# Side-chain swaps in a minibinder against a phenylacetic acid degradation protein

The target, a phenylacetic acid degradation protein from Pseudomonadota: MPVATALDALPRPPCAELLGWHVLDADIEKGWIRIGFEGRPEFLNPSGYVQGGLLAAMLDDAMGPAVFAMTEGRMYTVTMDMNVSYLAPAKPGPLFGEGRVVQLGRSVGFLEATLTDADGVLLARATSTARLVASEKAVTSLAARSA

The starting binder, 73 residues long: SMTKEEKIEQALGQMERALAKLEELNQMDKEAVAEARGLTKEDEAQLDKELEEDKAYVREFFTREVAKIKAEN

Folding the sequences together gives this model.
């Protein structure tokens, strides 16, 4: 059973449903998270491998949740820059992201991620620089808009 | 496989893009405050102070990353 995190209380955004995003494990103190994804047939390029842009989305969606879990739901990320290295082709099927907070400042975070397949083959890796945004402001603004 | 020089160039490129994005976000934040309630000189000074702190933090991080790359065997 996966470790409980602040992510458990969030409604799933549509992008998480599309990617098959789900938490597999986490170490909140280390700012580390492991996320499962689905390499769906709809994501394949003509050669039968998952498009690199979808892998980049998975990598990004492993990094942001690491911050949210580590900050116990107080902060989320807006990606400012992301560098992706594609190391092996990704077959359709289950994919596994690991996101890690390298360092957090007041307004800026430095993150990294890897993506592997079911055999443990490293498919891609990323680093990112992200703006840190208070979740309370986002929730308050959304609630005011809905009211 | 990337050479040390290529890795350093990549890290410095990431730094420069992050610094440029911070400048862009600072301007967008000022415009948002101006639209919502008017931008005072005090607001502008505070946002600029935060920008310079964030830029220093980014530069410090990437300075350490470059040093790590240079120290690789």
């Amino acid at each position: 059973m996966p470790v409980a995190t602040a992510l458990d209380a969030l409604p799933r955004p549509p992008c998480a449903e599309l990617l098959g995003w789900h938490v597999l494990d986490a170490d909140i103190e280390k700012g580390w998270i492991r996320i499962g994804f689905e390499g769906r047939p709809e994501f394949l390029n003509p050669s039968g491998y998952v498009q690199g842009g979808l892998l980049a989305a998975m990598l990004d969606d492993a990094m942001g949740p690491a911050v949210f879990a580590m900050t116990e739901g107080r902060m989320y990320t807006v990606t400012m820059d992301m560098n992706v290295s594609y190391l092996a082709p990704a077959k359709p099927g289950p994919l596994f992201g690991e996101g890690r907070v390298v360092q957090l400042g007041r307004s800026v975070g430095f993150l990294e991620a890897t993506l592997t397949d079911a055999d443990g083959v490293l498919l891609a890796r990323a680093t990112s620089t992200a703006r840190l945004v208070a979740s309370e402001k986002a929730v308050t603004s959304l609630a005011a808009r809905s009211a | 496989s990337m050479t040390k020089e290529e890795k350093i160039e990549q890290a410095l490129g990431q730094m420069e893009r992050a610094l440029a994005k911070l400048e862009e976000l600072n301007q967008m934040d000022k415009e948002a405050v101006a639209e919502a309630r008017g931008l005072t000189k005090e607001d502008e000074a505070q946002l600029d102070k935060e920008l310079e702190e964030d830029k220093a933090y980014v530069r410090e991080f990437f300075t350490r990353e470059v040093a790590k790359i240079k120290a690789e065997n």

The site lay mostly on the target's β-strands. Binder helix 1 ran along target M80, D81, N83, T127, T129 and R131, while helix 2 covered target V102 to F110, including a short loop. All structures and outcomes here were computed, and none was checked by experiment.

## Round 1: L25Y

Binder L25, in helix 1, rested against target M80 and R131. Tyrosine ranked better and was carried forward. It kept both partners, perhaps covering them more fully with its ring. Elsewhere, binder Q14 gained a hydrogen bond to target N83, and binder F62 reached target T129.

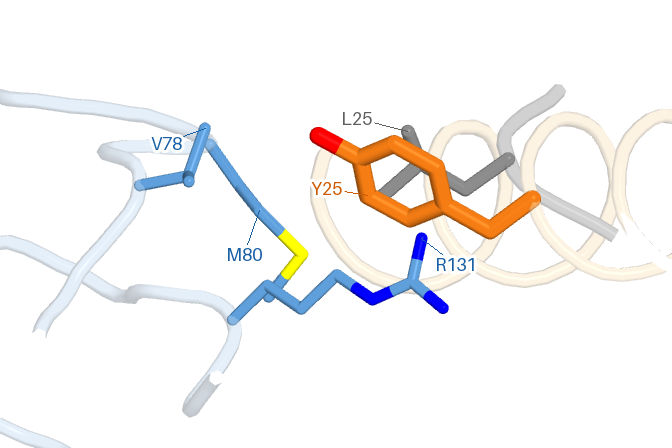
L25Y, with the old side chain in gray, the new one in orange, and target V78, M80 and R131 in blue. In every panel, a dashed line is a polar contact in that particular model; only those that persist from model to model count as bonds in the text.

## Round 2: F61Y

In helix 2, binder F61 lay against target V102, Q103 and F110. Adding a hydroxyl was predicted to strengthen binding, so Y61 joined the running best. The ring's partners stayed the same, leaving the gain without a clear explanation, although the hydrogen bond to target N83 passed from binder Q14 to Q10.

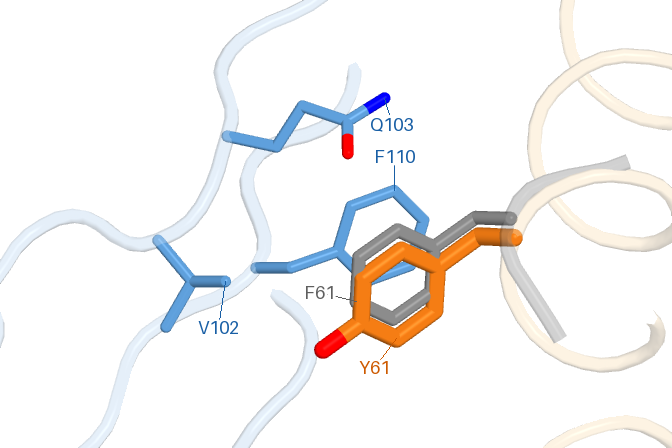
F61Y beside target V102, Q103 and F110.

## Round 3: D54E

Binder D54, in helix 2, formed a salt bridge with target R106 and touched V108. Glutamate ranked far worse. It kept those contacts and added a hydrogen bond to target S107, but binder Y57 lost its packing against target L104. The longer acid may have displaced its neighbor.

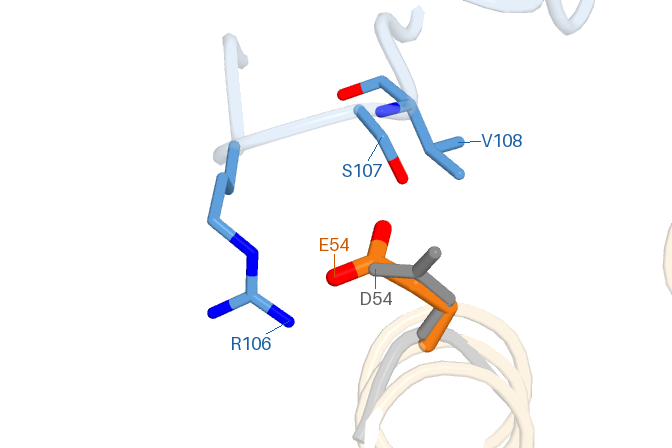
D54E with target R106, S107 and V108.

## Round 4: Y61M

Methionine replaced the binder ring that covered target V102, Q103 and F110. Predicted binding weakened sharply. The variant could not be placed reliably, so a need for the flat ring was only a guess.

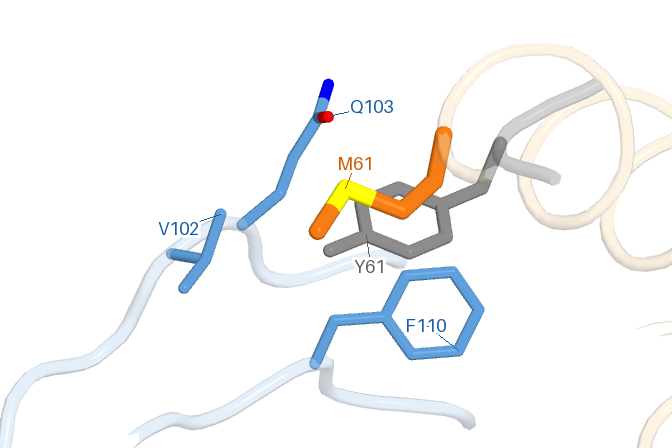
Y61M near target V102, Q103 and F110.

## Round 5: Y61A

Alanine cut the same tyrosine, over target V102, Q103 and F110, down to a methyl group. This also ranked far worse. No dependable binding geometry emerged, plausibly because so much packing surface was gone.

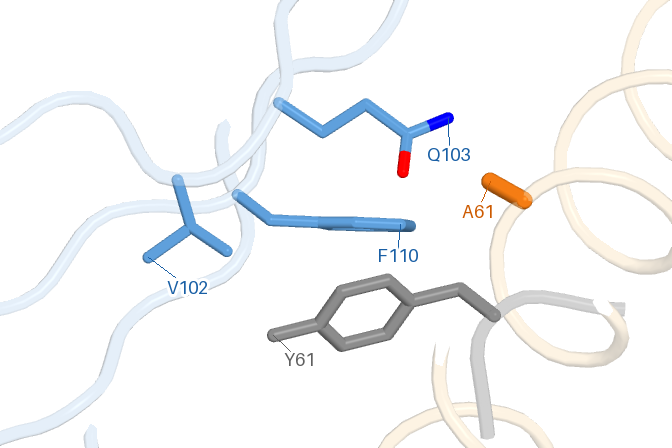
Y61A near target V102, Q103 and F110.

## Round 6: K21I

Binder K21, in helix 1, leaned on target M80. Isoleucine was predicted to weaken binding greatly. It still touched M80, so the contacts did not explain the drop.

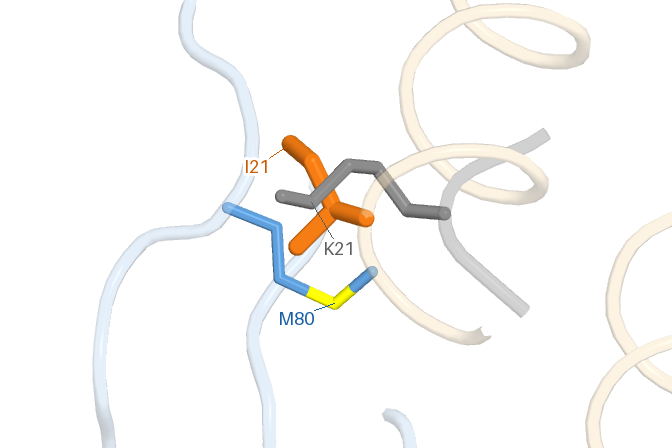
K21I next to target M80.

## Round 7: Q10R

Early in helix 1, binder Q10 touched and hydrogen-bonded to target N83. The arginine variant ranked worse. It stayed in contact but lost the hydrogen bond, a likely source of the penalty.

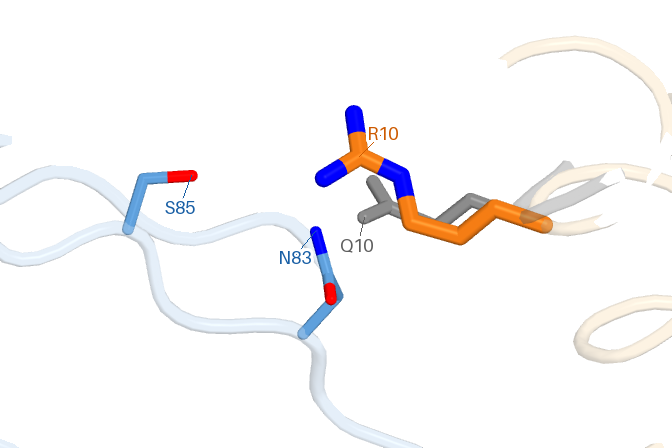
Q10R with target N83 and S85.

## Round 8: R64S

Binder R64, in helix 2, hydrogen-bonded to target Q103. Serine left the ranking essentially unchanged, and R64 was retained. S64 made no consistent target contact, suggesting that the original bond contributed little.

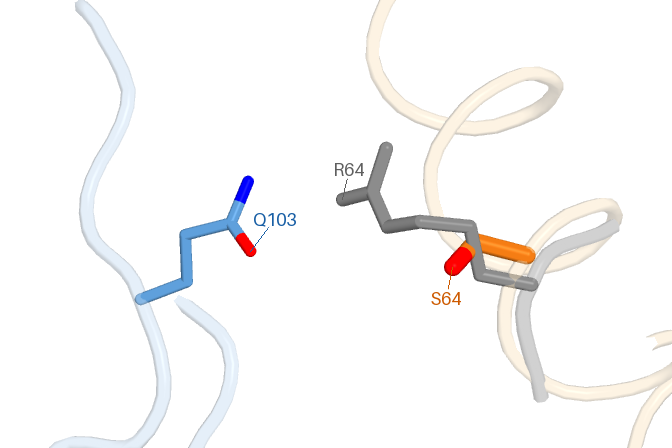
R64S and target Q103.

## Round 9: D54H

This swap put histidine in place of the binder aspartate that paired with target R106 and touched V108. It ranked far worse. The binder's placement became uncertain, and the lost charge or the added bulk could have been responsible.

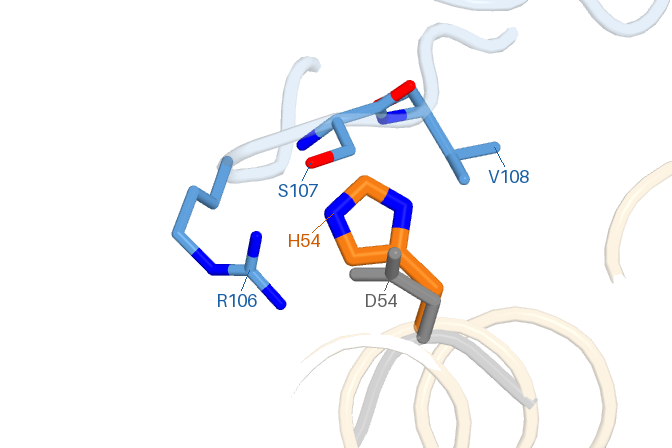
D54H laid onto the earlier design's pose, with target R106, S107 and V108.

## Round 10: A18L

Midway along helix 1, binder A18 sat against target T129. With leucine, predicted binding was much weaker. L18 additionally reached target M80 and D81, but binder Q10 left target N83, and binder Q14 lost its hydrogen bond to target T127. The bulk probably crowded a close fit.

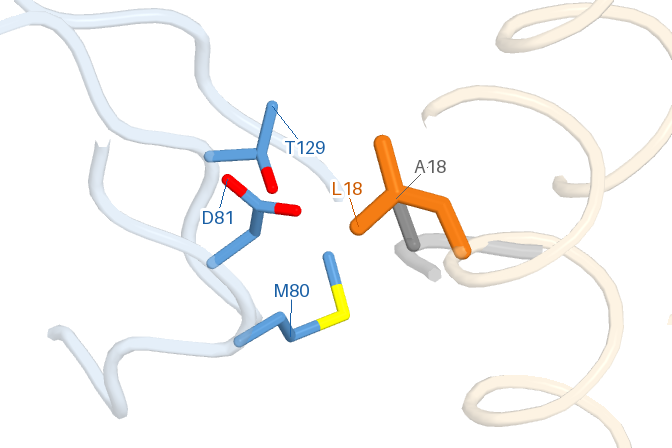
A18L among target M80, D81 and T129.

## Round 11: L22V

Binder L22, in helix 1, spanned target M80 and V108. Shortening it to valine ranked far worse. V22 only grazed V108, apparently too short to fill this hydrophobic patch, and binder Q10 lost its hydrogen bond to target N83.

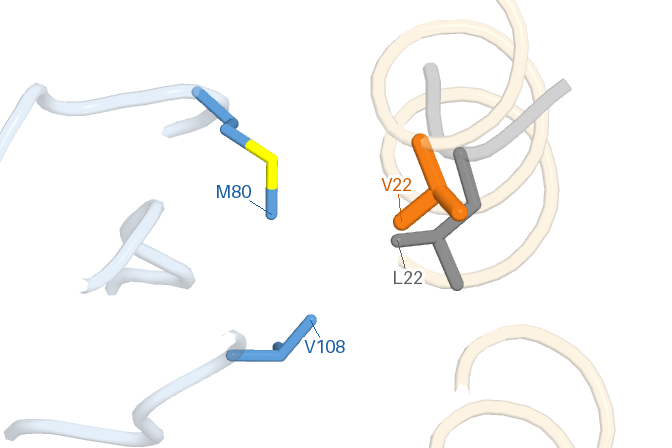
L22V with target M80 and V108.

## Round 12: A18S

Serine added a hydroxyl to binder A18, the alanine against target T129. The design ranked far better and became the running best, now carrying S18, Y25 and Y61.

S18 kept the packing and hydrogen-bonded to T129. Binder Q14 gained contact with target T129 and a hydrogen bond to the T127 backbone, while binder R17 took over from Q10 in bonding to target N83. A small polar group probably satisfied the threonine's hydroxyl without the crowding suspected for leucine.

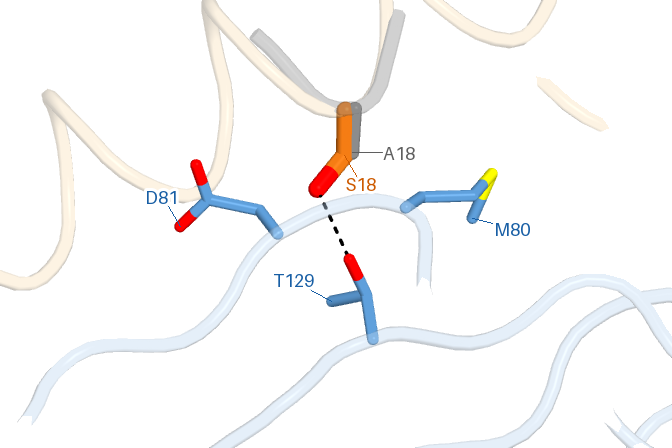
A18S among target M80, D81 and T129.

## Round 13: Q14N

Binder Q14, in helix 1, now hydrogen-bonded to target D81 and T127, including the latter's backbone, and lay against D81 and T129. Asparagine was predicted to weaken binding substantially. It bonded only to target N83, and binder F62 lost target T129. Being one methylene shorter likely put the old partners out of reach.

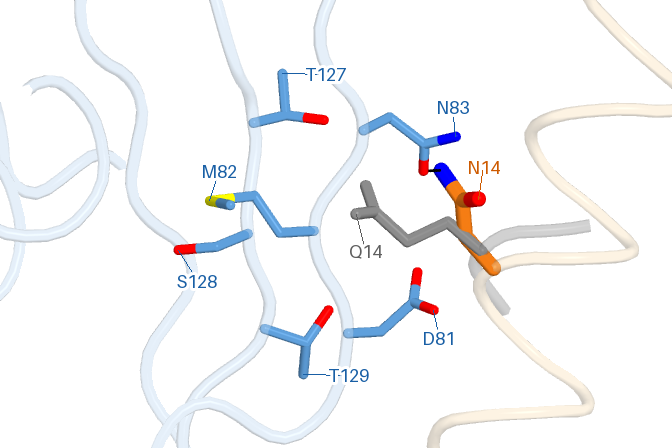
Q14N facing target D81, N83, T127 and T129.

## Round 14: R17L

From helix 1, binder R17 made a salt bridge with target D81 and a hydrogen bond to N83. Leucine ranked far worse. It merely brushed D81, and binder Q14 lost packing and its bond to the target T127 backbone. Binder S18 picked up a hydrogen bond to target D81, seemingly a poor substitute for the charge pair.

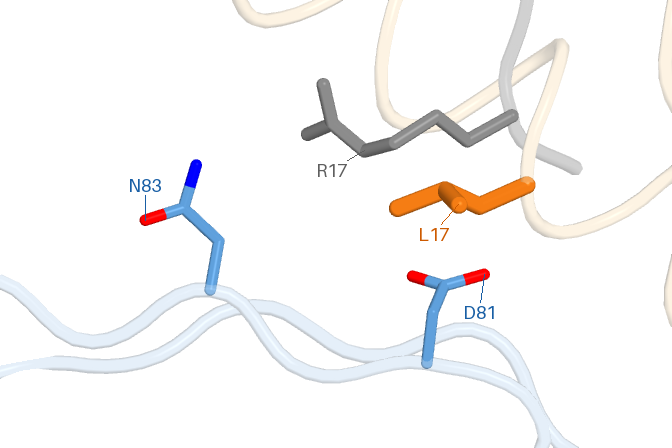
R17L beside target D81 and N83.

## Round 15: V58L

Binder V58, in helix 2, nestled against target V108. The leucine swap ranked much worse. L58 met target F110 instead, binder Y57 lost its hydrogen bond to the target L104 backbone, and binder Y61 lost target V102. The extra volume may have shifted the helix.

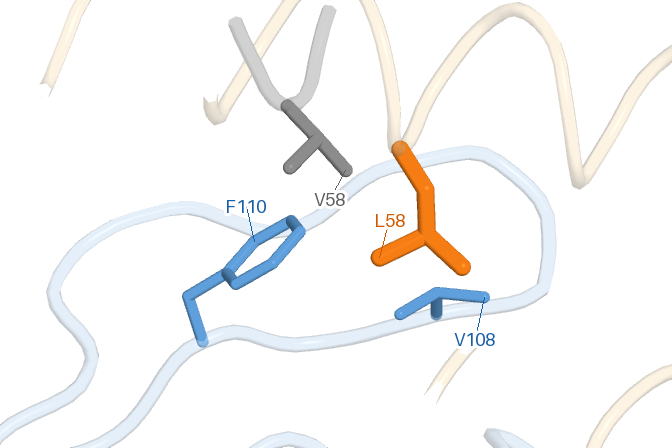
V58L with target V108 and F110.

## Round 16: K21G

Glycine removed the binder lysine side chain that lay on target M80. Predicted binding fell steeply. Little contact with M80 remained, and binder Q14 lost hydrogen bonds to target D81 and the T127 backbone. Glycine may have loosened the helix, but isoleucine's result suggested that lysine's long shape or charge also mattered.

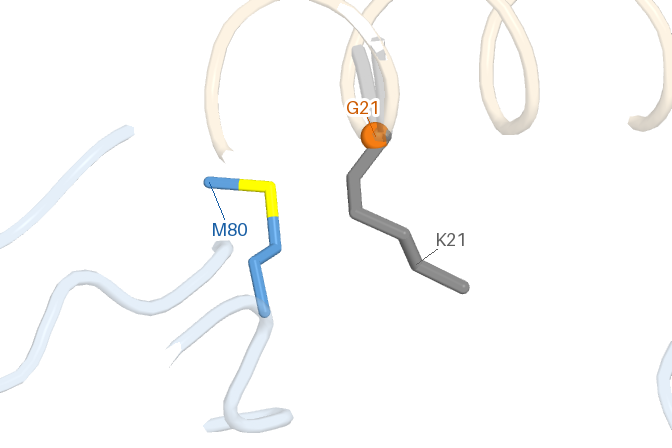
K21G near target M80, with the old binder laid onto the new pose.

## Round 17: Y61H

Histidine offered a smaller ring where binder Y61 covered target V102, Q103 and F110. It ranked worse. H61 kept F110 and hydrogen-bonded to Q103 but lost V102, while binder Y57 lost its bond to the target G105 backbone. The ring probably replaced only part of tyrosine's packing.

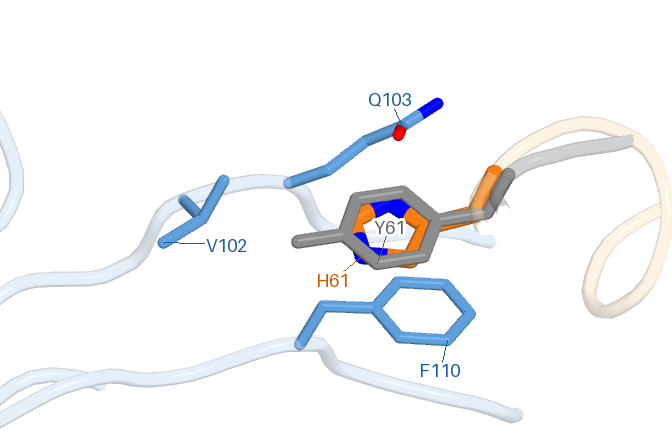
Y61H beside target V102, Q103 and F110.

## Round 18: Y61M

Methionine again replaced the tyrosine over target V102, Q103 and F110, this time with binder S18 present. Once more it ranked far worse. M61 touched target Q103, V108 and G109, with a backbone hydrogen bond to Q103. Binder Y57 lost that glutamine, binder E65 met target F110, and binder K68 approached the likewise positive target R100. Without the ring, helix 2 appeared to settle less favorably.

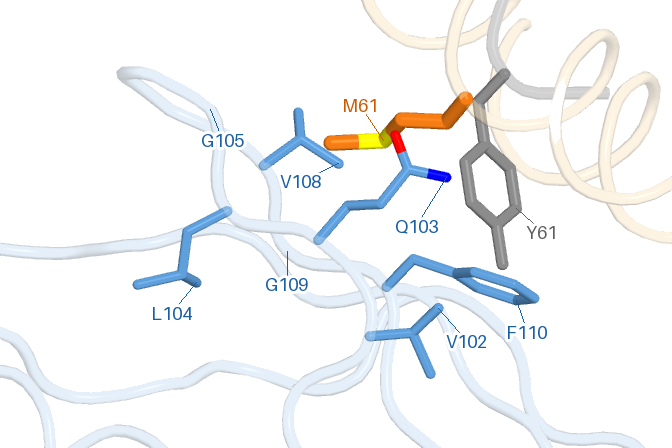
Y61M with target V102, Q103, V108, G109 and F110.

## Round 19: Y25L

This swap restored leucine where binder Y25 contacted target M80 and R131. The reversal was predicted to weaken binding severely. No trustworthy pose remained to inspect, but the result agreed with round 1 in favoring the broader side chain.

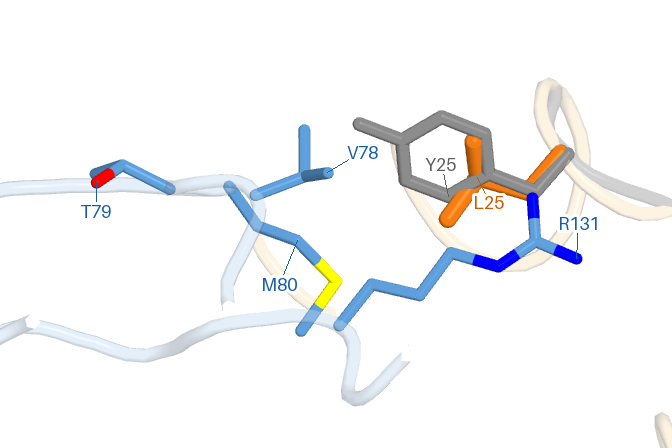
Y25L laid onto the earlier design's pose, with target V78, T79, M80 and R131.

## The final design: A18S, L25Y and F61Y

The best design overall came from round 12. It ranked far better than the start, and its interface was predicted with confidence.

Its sequence: SMTKEEKIEQALGQMERSLAKLEEYNQMDKEAVAEARGLTKEDEAQLDKELEEDKAYVREYFTREVAKIKAEN

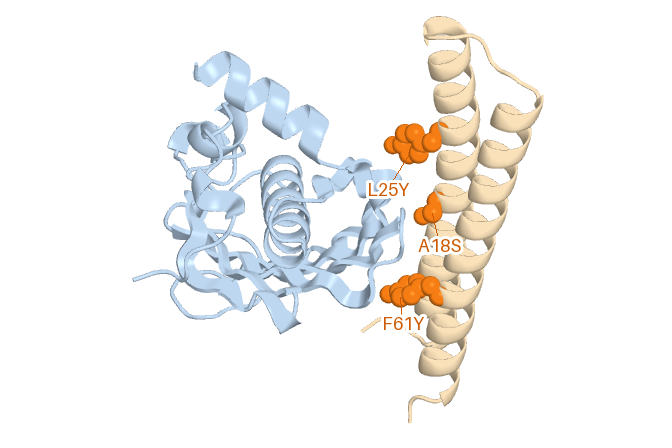
The whole final complex, with the target pale blue, the binder pale orange and the side chains changed by A18S, L25Y and F61Y as orange spheres.

## What this target wants from a binder

On binder helix 1, the predictions favored a closely fitted polar cluster: a small hydroxyl at 18 for target T129, glutamine's reach at 14 for target D81 and T127, and arginine at 17 for target D81 and N83. Around target M80, they preferred lysine at binder position 21, leucine at 22 and tyrosine at 25.

On helix 2, they favored a large aromatic at 61, ideally tyrosine, over target V102, Q103 and F110, with compact aspartate at 54 and valine at 58 beside target V108. Binder Y57 was never swapped, but several poorer variants disturbed its contacts with target Q103 to G105. Binder R64 tolerated serine.

The predictions argued against added bulk at binder positions 18, 54 and 58, shorter side chains at 14, 21 and 22, leucine at 17, arginine at 10, and loss of the rings at 25 and 61. A new contact was a poor guide by itself, since several swaps gained one while their neighbors lost others.